Target: Fibronectin type-III domain-containing protein, from *Kribbella* (possibly one domain of it): MAAVVVGALAVVNRKDQSDHQPISGSTPSPASTPALVVKLQPPADHSTYVELTWTGPPDVNYAVVVAQVGKPADLKLVYKRTKYKVAVVPGVQYCFAVQATDGINTTETDPRPVRDAQCAH
Starting binder, a nanobody (VHH): QVQLQESGGGLVQPGGSLRLSCAASGSTSSIMARGWYRQAPGKQREQVATILVAGRVIYADSVKGRFTISRDNAKNTVYLQMNSLKPEDTAVYYCNAIYPVPGGSKRGSWGQGTQVTVSS

Nobody has measured binding here: the structures, and every effect described below, are the output of a prediction model. Residues are numbered sequentially along each chain as shown, not by an antibody scheme.

### Trial 1: Ala54→Ser + Ile58→Trp

Relative to the starting design, Ala54→Ser + Ile58→Trp made the nanobody a better predicted binder of the target, so both mutations were carried forward. Both positions are in CDR2. Ala54 had rested on the target's Gln99 and Thr107, and Ile58 on its Pro72 and Ala73. In the new model, Ser54 hydrogen-bonded to the target's Glu108, while Trp58 lay against Pro72. Nearby, the binder's Gln47 also reached Pro72, Leu52 touched Glu108, and Arg56 formed a salt bridge with Asp110. Pro100 in CDR3 lost its contact with Tyr79. A plausible reason is that a hydroxyl suits the polar Glu108 and a broad aromatic suits proline, but the two mutations came together, so neither can claim the gain.

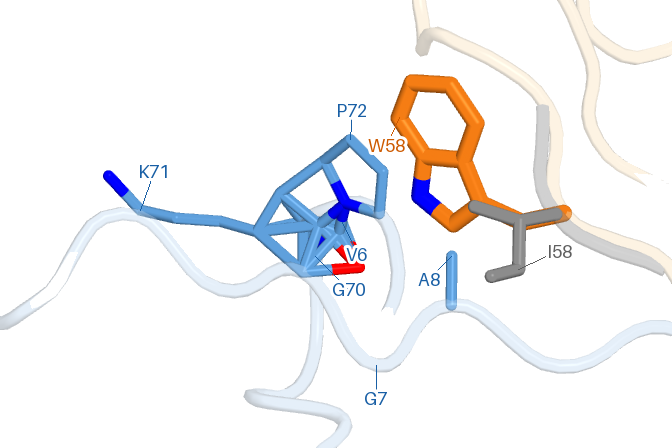
Close-up of Ile58→Trp near the target's Gly70, Lys71 and Pro72, with the old side chain in gray, the new one in orange and the target's residues in blue. The close-ups each come from a single predicted structure, whose polar contacts are dashed; the discussion ignores those that don't recur across predictions.

### Trial 2: Leu52→Val + Ser105→Ala

Per the model, Leu52→Val + Ser105→Ala appeared to compromise binding badly, and the variant was dropped. Leu52, in CDR2, had been touching the target's Glu108, and Val52 still did. Ser105, in CDR3, had only grazed Tyr79; Ala105 made a hydrogen bond to that residue through its backbone. Away from the mutations, Ser29 in CDR1 lost its contact with Ile104. The shorter valine may fill its spot less well, but this pair can't show which change did the harm.

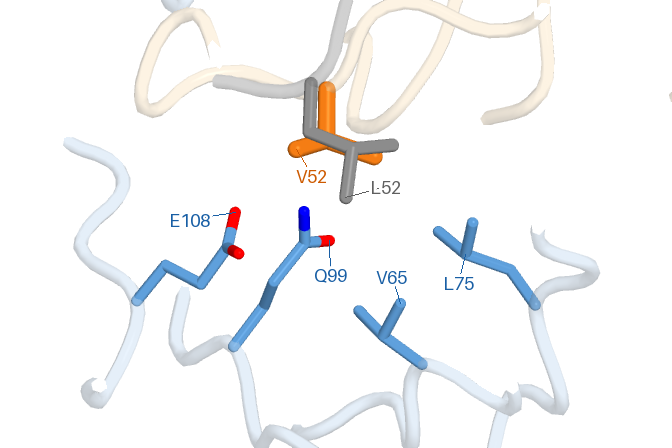
Close-up of Leu52→Val, with the target's Val65, Leu75, Gln99 and Glu108.

### Trial 3: Ser105→Phe

Ser105→Phe was tested next, and the resulting binder was predicted to be looser than the best design so far, which stayed in place. The serine had made little more than glancing contact with the target's Tyr79. Phe105 lay squarely against that tyrosine, yet the whole binder shifted in the model. Perhaps the bulky ring gained its own contact at the expense of the fit elsewhere.

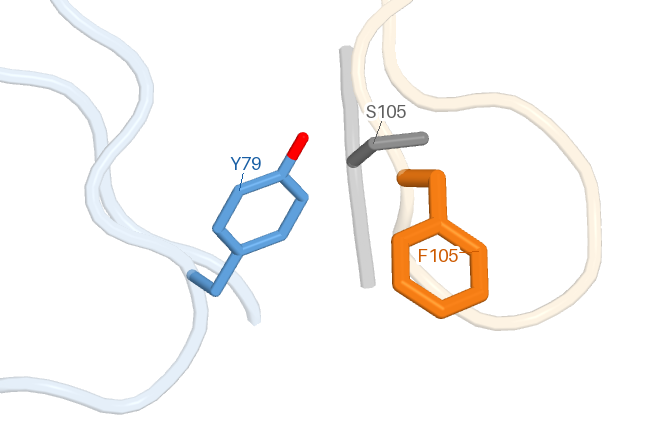
Close-up of Ser105→Phe, with the target's Tyr79.

### Trial 4: Leu52→Val

Re: Leu52→Val on its own, this variant was predicted to bind the target more loosely, and it was not kept. Val52 held on to the contact with the target's Glu108, and Pro100 gained one with Tyr79. Against that, Ser29 lost both its contact with Ile104 and its backbone hydrogen bond to Thr106. Valine is smaller than leucine, so it may support this region less well. The predicted loss was milder than for the pair in Trial 2, which hints that Ser105→Ala did not help there.

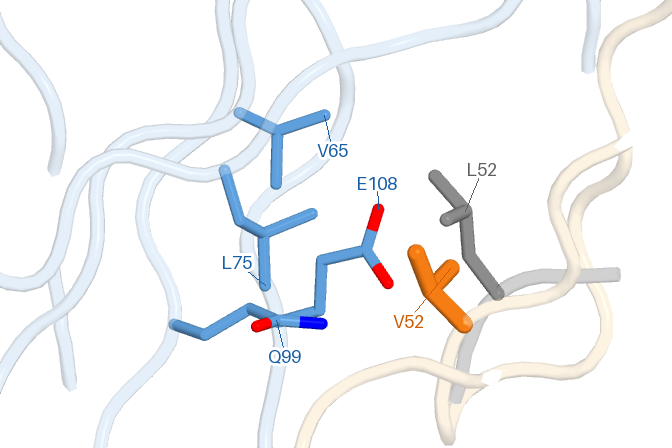
Close-up of Leu52→Val as a single mutation, with the target's Val65, Leu75, Gln99 and Glu108.

### Trial 5: Arg56→Val

Predicted binding verdict for Arg56→Val in the binder: worsened, so the arginine stayed. Arg56, in CDR2, had formed salt bridges with the target's Glu108 and Asp110 and lain against Pro111 and His121. Val56 merely brushed His121. Arg107, in CDR3, picked up a hydrogen bond to the backbone of Leu75, but that apparently did not make up the difference. The likely reason is charge: valine cannot pair with two acidic residues.

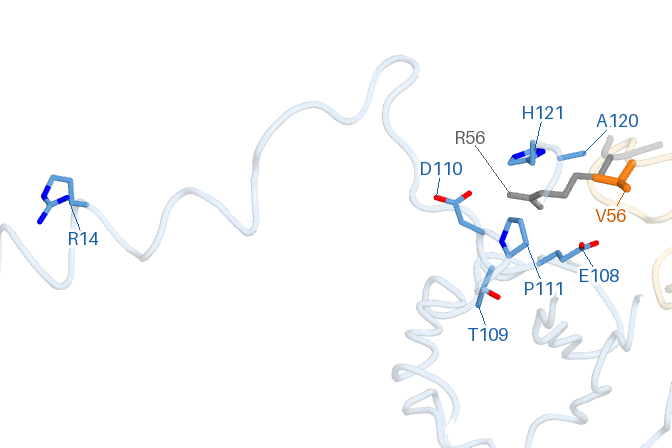
Close-up of Arg56→Val, with the target's Glu108, Asp110, Pro111 and His121.

### Trial 6: Ser54→Asp

Relative to the best design so far, Ser54→Asp made the nanobody a far poorer predicted binder of the target, and it was rejected. Ser54 had been hydrogen-bonded to the target's Glu108 and in close contact with it. With aspartate there, the model could not place the binder reliably, so there are no new contacts to read. Asp54 would bring a negative charge up to the negative Glu108, and repulsion is a reasonable suspect.

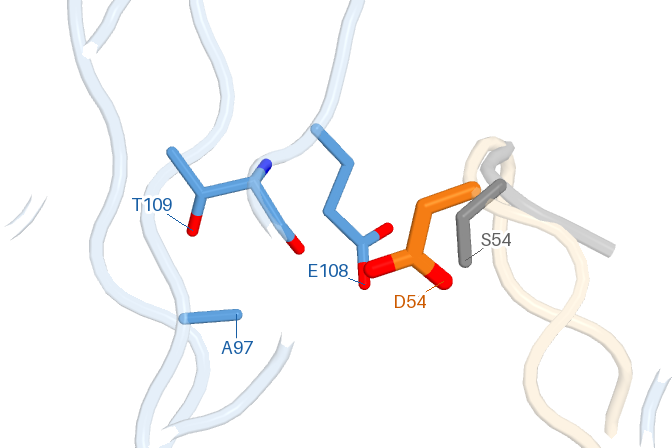
Close-up of Ser54→Asp, with the variant laid onto the earlier design's pose and the target's Ala97, Glu108 and Thr109 shown.

### Trial 7: Gly104→Pro

Per the model, Gly104→Pro appeared to boost binding, and this mutation was carried forward. Gly104 sits in CDR3, where its backbone had hydrogen-bonded to the target's Tyr79. Pro104 kept no lasting contact with the target, but the backbone of neighboring Ser105 took over a hydrogen bond to the same tyrosine. That looks like an exchange, so the contacts don't fully explain the gain. Proline is stiffer than glycine, and a steadier loop may be part of it.

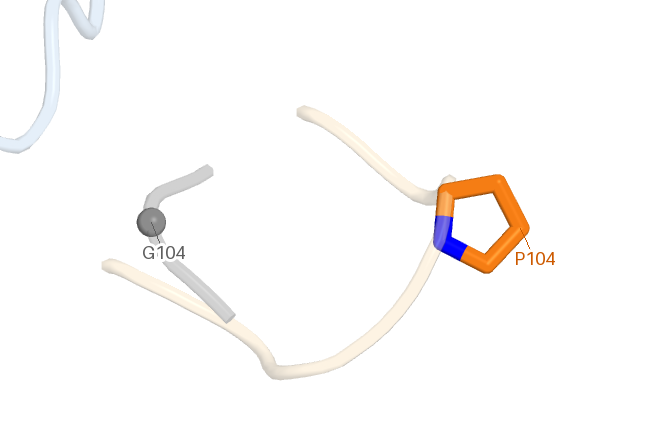
Close-up of Gly104→Pro, with no target residue near enough to be drawn.

### Trial 8: Ser29→Arg + Leu52→Trp

Ser29→Arg + Leu52→Trp was tested as a pair, and the resulting binder was predicted to be much looser than the best design so far, so neither mutation was kept. Ser29 had used its side chain to hydrogen-bond to the backbone of the target's Gly103 and its own backbone to bond to Thr106, while also touching Ile104. Leu52 had been lying against Val65 and Glu108. No trustworthy placement came out for either replacement. Both are much larger than the originals, so crowding is possible, but the pair does not show which one mattered.

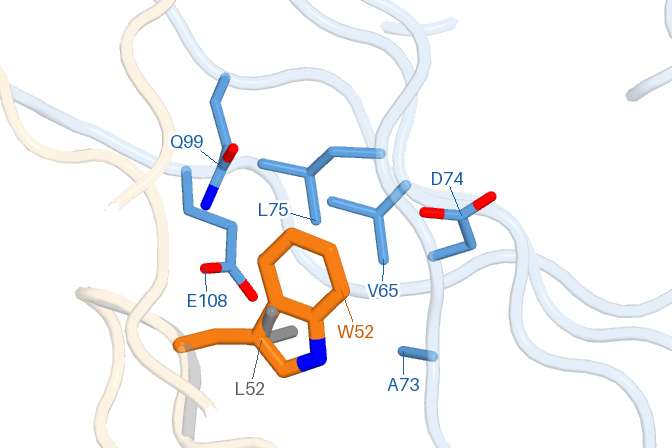
Close-up of Leu52→Trp, with the variant laid onto the earlier design's pose and the target's Val65, Leu75, Gln99 and Glu108 among the residues shown.

### Trial 9: Leu52→His

Re: Leu52→His on this binder, the variant was predicted to bind the target far more loosely, and leucine was retained. Leu52 had been in contact with the target's Val65 and Glu108; the model gave His52 no dependable position. Histidine is more polar than leucine, which probably makes it a worse partner for Val65.

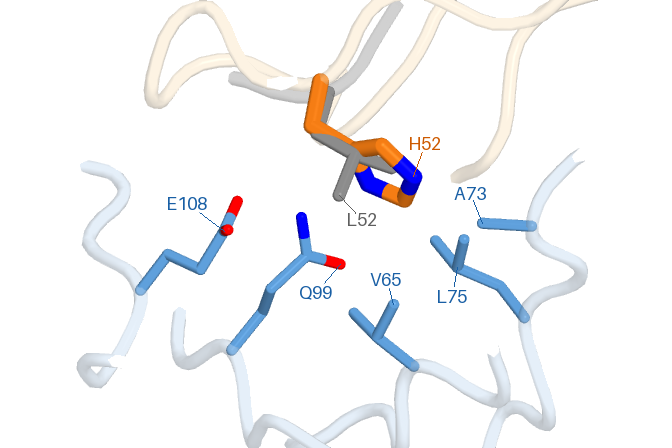
Close-up of Leu52→His, with the variant laid onto the earlier design's pose and the target's Val65, Leu75, Gln99 and Glu108 among the residues shown.

### Trial 10: Trp58→Ile + Lys106→Leu

Predicted binding verdict for Trp58→Ile + Lys106→Leu in the binder: much worsened, and both were discarded. Trp58 had covered the target's Ala67, Pro72, Ala73 and Cys95, while Lys106, in CDR3, had only skimmed Leu77 and Tyr79. The model was unsure where the altered binder sat. Isoleucine offers less surface than tryptophan, which may matter more than the change at a lightly used lysine, but the two were not tested separately.

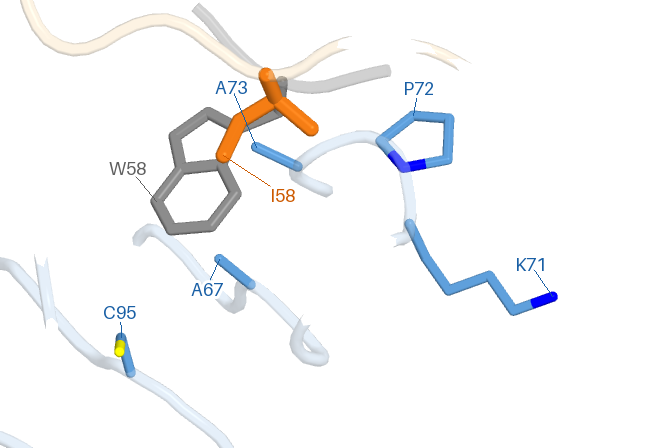
Close-up of Trp58→Ile, with the target's Ala67, Pro72, Ala73 and Cys95.

### Trial 11: Val53→Ile

Relative to the best design so far, Val53→Ile made the nanobody a poorer predicted binder of the target, and it was not adopted. Val53, in CDR2, had rested on the target's Thr106, and Ile53 did the same. The listed contacts therefore don't explain the loss. Isoleucine is slightly larger, so a tight fit is one possibility, no more.

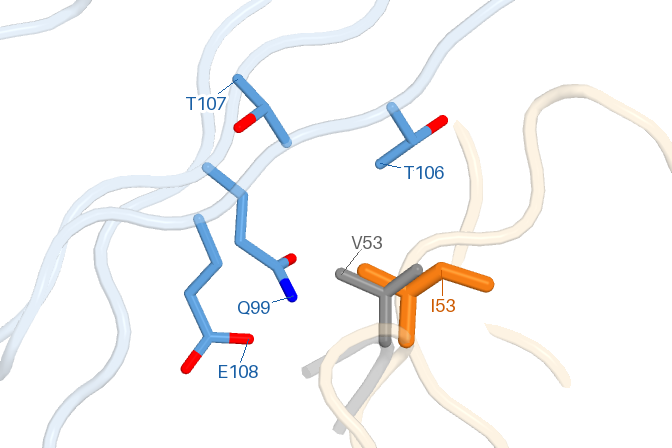
Close-up of Val53→Ile, with the target's Gln99, Thr106, Thr107 and Glu108.

### Trial 12: Met32→Ile + Trp58→Asn

Per the model, Met32→Ile + Trp58→Asn appeared to compromise binding severely, and the variant was dropped. Met32, in CDR1, had touched the target's Tyr62, Ala63, Gln99, Ala100 and Thr101, with a backbone hydrogen bond to Gln99. Trp58 had its usual patch of Ala67, Pro72, Ala73 and Cys95. Neither new residue was placed with confidence. Asparagine is small and polar where a large aromatic had been, a likely cost, though Met32→Ile may have contributed.

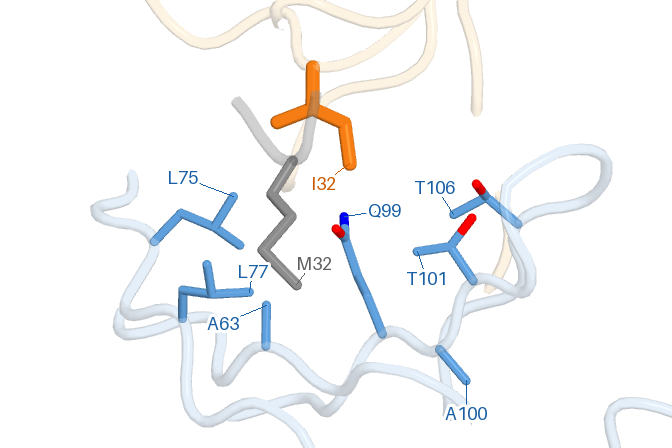
Close-up of Met32→Ile, with the target's Ala63, Gln99, Ala100 and Thr101 among the residues shown.

### Trial 13: Arg56→Ser

Arg56→Ser was tested next, and the resulting binder was predicted to be looser than the best design so far, so arginine remained. Arg56 had salt bridges to the target's Glu108 and Asp110, contacts with Pro111 and His121, and a side-chain hydrogen bond to the backbone of His121. Ser56 did little more than graze His121. Serine is polar but short and uncharged, so it probably can't replace those interactions.

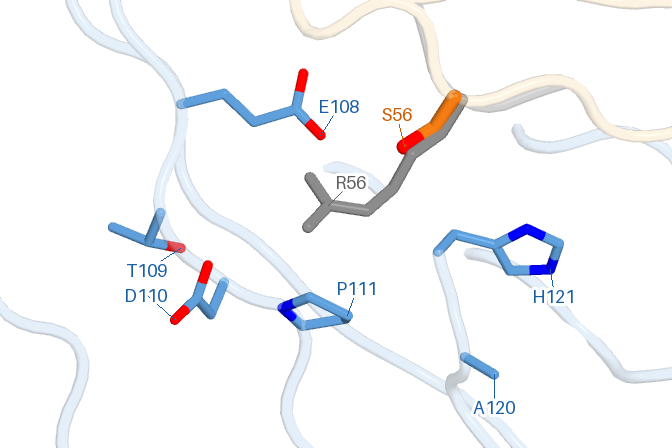
Close-up of Arg56→Ser, with the target's Glu108, Asp110, Pro111 and His121.

### Trial 14: Ile98→Ala

Re: Ile98→Ala on this binder, the variant was predicted to bind the target more loosely, and it was not kept. Ile98, in CDR3, had nestled against the target's Leu75 and Leu77. Ala98 kept only a faint touch on Leu75, and the backbone hydrogen bond from Ser105 to Tyr79 disappeared too. Alanine probably leaves too little greasy surface to cover two leucines.

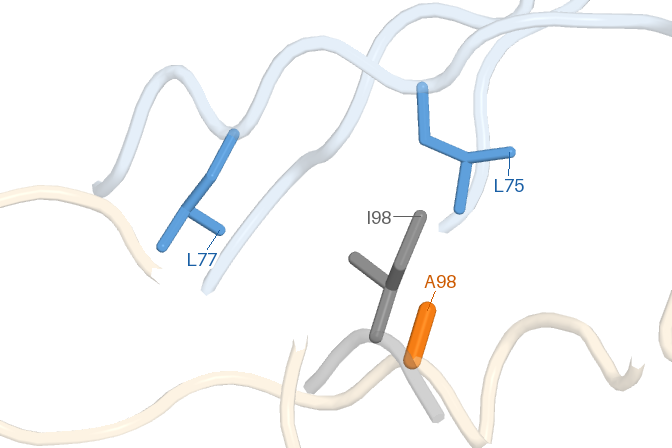
Close-up of Ile98→Ala, with the target's Leu75 and Leu77.

### Trial 15: Leu52→Lys

Predicted binding verdict for Leu52→Lys in the binder: much worsened, so leucine held its place. It had been lying against the target's Val65 and Glu108, and the model found no convincing position for Lys52. A lysine might be expected to like Glu108, but any such attraction did not rescue the variant. Putting a charge beside Val65 is a likely drawback.

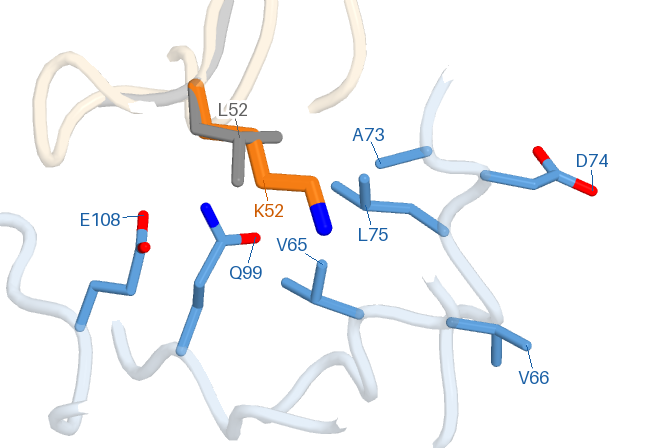
Close-up of Leu52→Lys, with the variant laid onto the earlier design's pose and the target's Val65, Leu75, Gln99 and Glu108 among the residues shown.

### Trial 16: Arg56→Leu

Relative to the best design so far, Arg56→Leu made the nanobody a far poorer predicted binder of the target, and it was rejected. The salt bridges to the target's Glu108 and Asp110 went, as did the contacts with Pro111 and His121. Leu56 settled on Ala120 instead, and Ser105 lost its backbone hydrogen bond to Tyr79. Leucine has bulk but no charge, so greasy contact alone was probably not enough here.

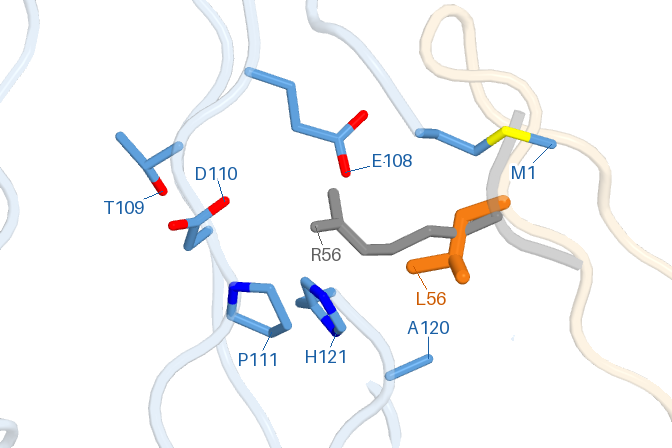
Close-up of Arg56→Leu, with the target's Glu108, Asp110, Pro111, Ala120 and His121 among the residues shown.

### Where it ended up

The best design overall was the Trial 7 variant, carrying Ala54→Ser, Ile58→Trp and Gly104→Pro. It was predicted to bind far better than the starting design, with moderate confidence in the modeled interface.

Final design: QVQLQESGGGLVQPGGSLRLSCAASGSTSSIMARGWYRQAPGKQREQVATILVSGRVWYADSVKGRFTISRDNAKNTVYLQMNSLKPEDTAVYYCNAIYPVPGPSKRGSWGQGTQVTVSS

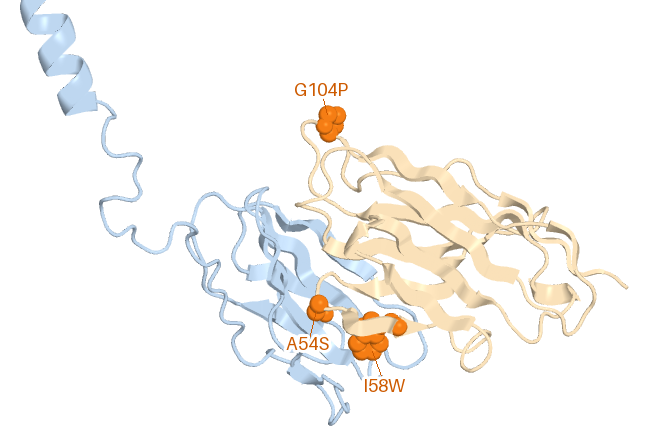
The whole final complex, with the target in pale blue, the binder in pale orange and the side chains that differ from the start as orange spheres.

### What this target wants from a binder

The predictions favor a CDR2 that mixes charge, polarity and greasy bulk. Position 56 wants arginine, facing the target's Glu108 and Asp110: valine, serine and leucine all lost out. Position 54 favors a small, neutral, polar serine beside Glu108, and aspartate is one to avoid. Position 52 wants leucine against Val65 and Glu108. Valine, histidine and lysine each did worse alone, and tryptophan failed as part of a pair. Position 53 favors valine over isoleucine, for reasons the contacts don't show.

Position 58 seems to want a broad aromatic over Pro72 and Ala73. Tryptophan arrived in a winning pair, and both variants that removed it did far worse, but each carried a second mutation, so that lesson is strong rather than proven.

In CDR3, position 98 wants a greasy side chain larger than alanine against Leu75 and Leu77. Proline is favored over glycine at 104, and phenylalanine at 105 is best avoided. In CDR1, Ser29 and Met32 make many of the modeled contacts and look worth keeping, although each was changed only alongside another residue.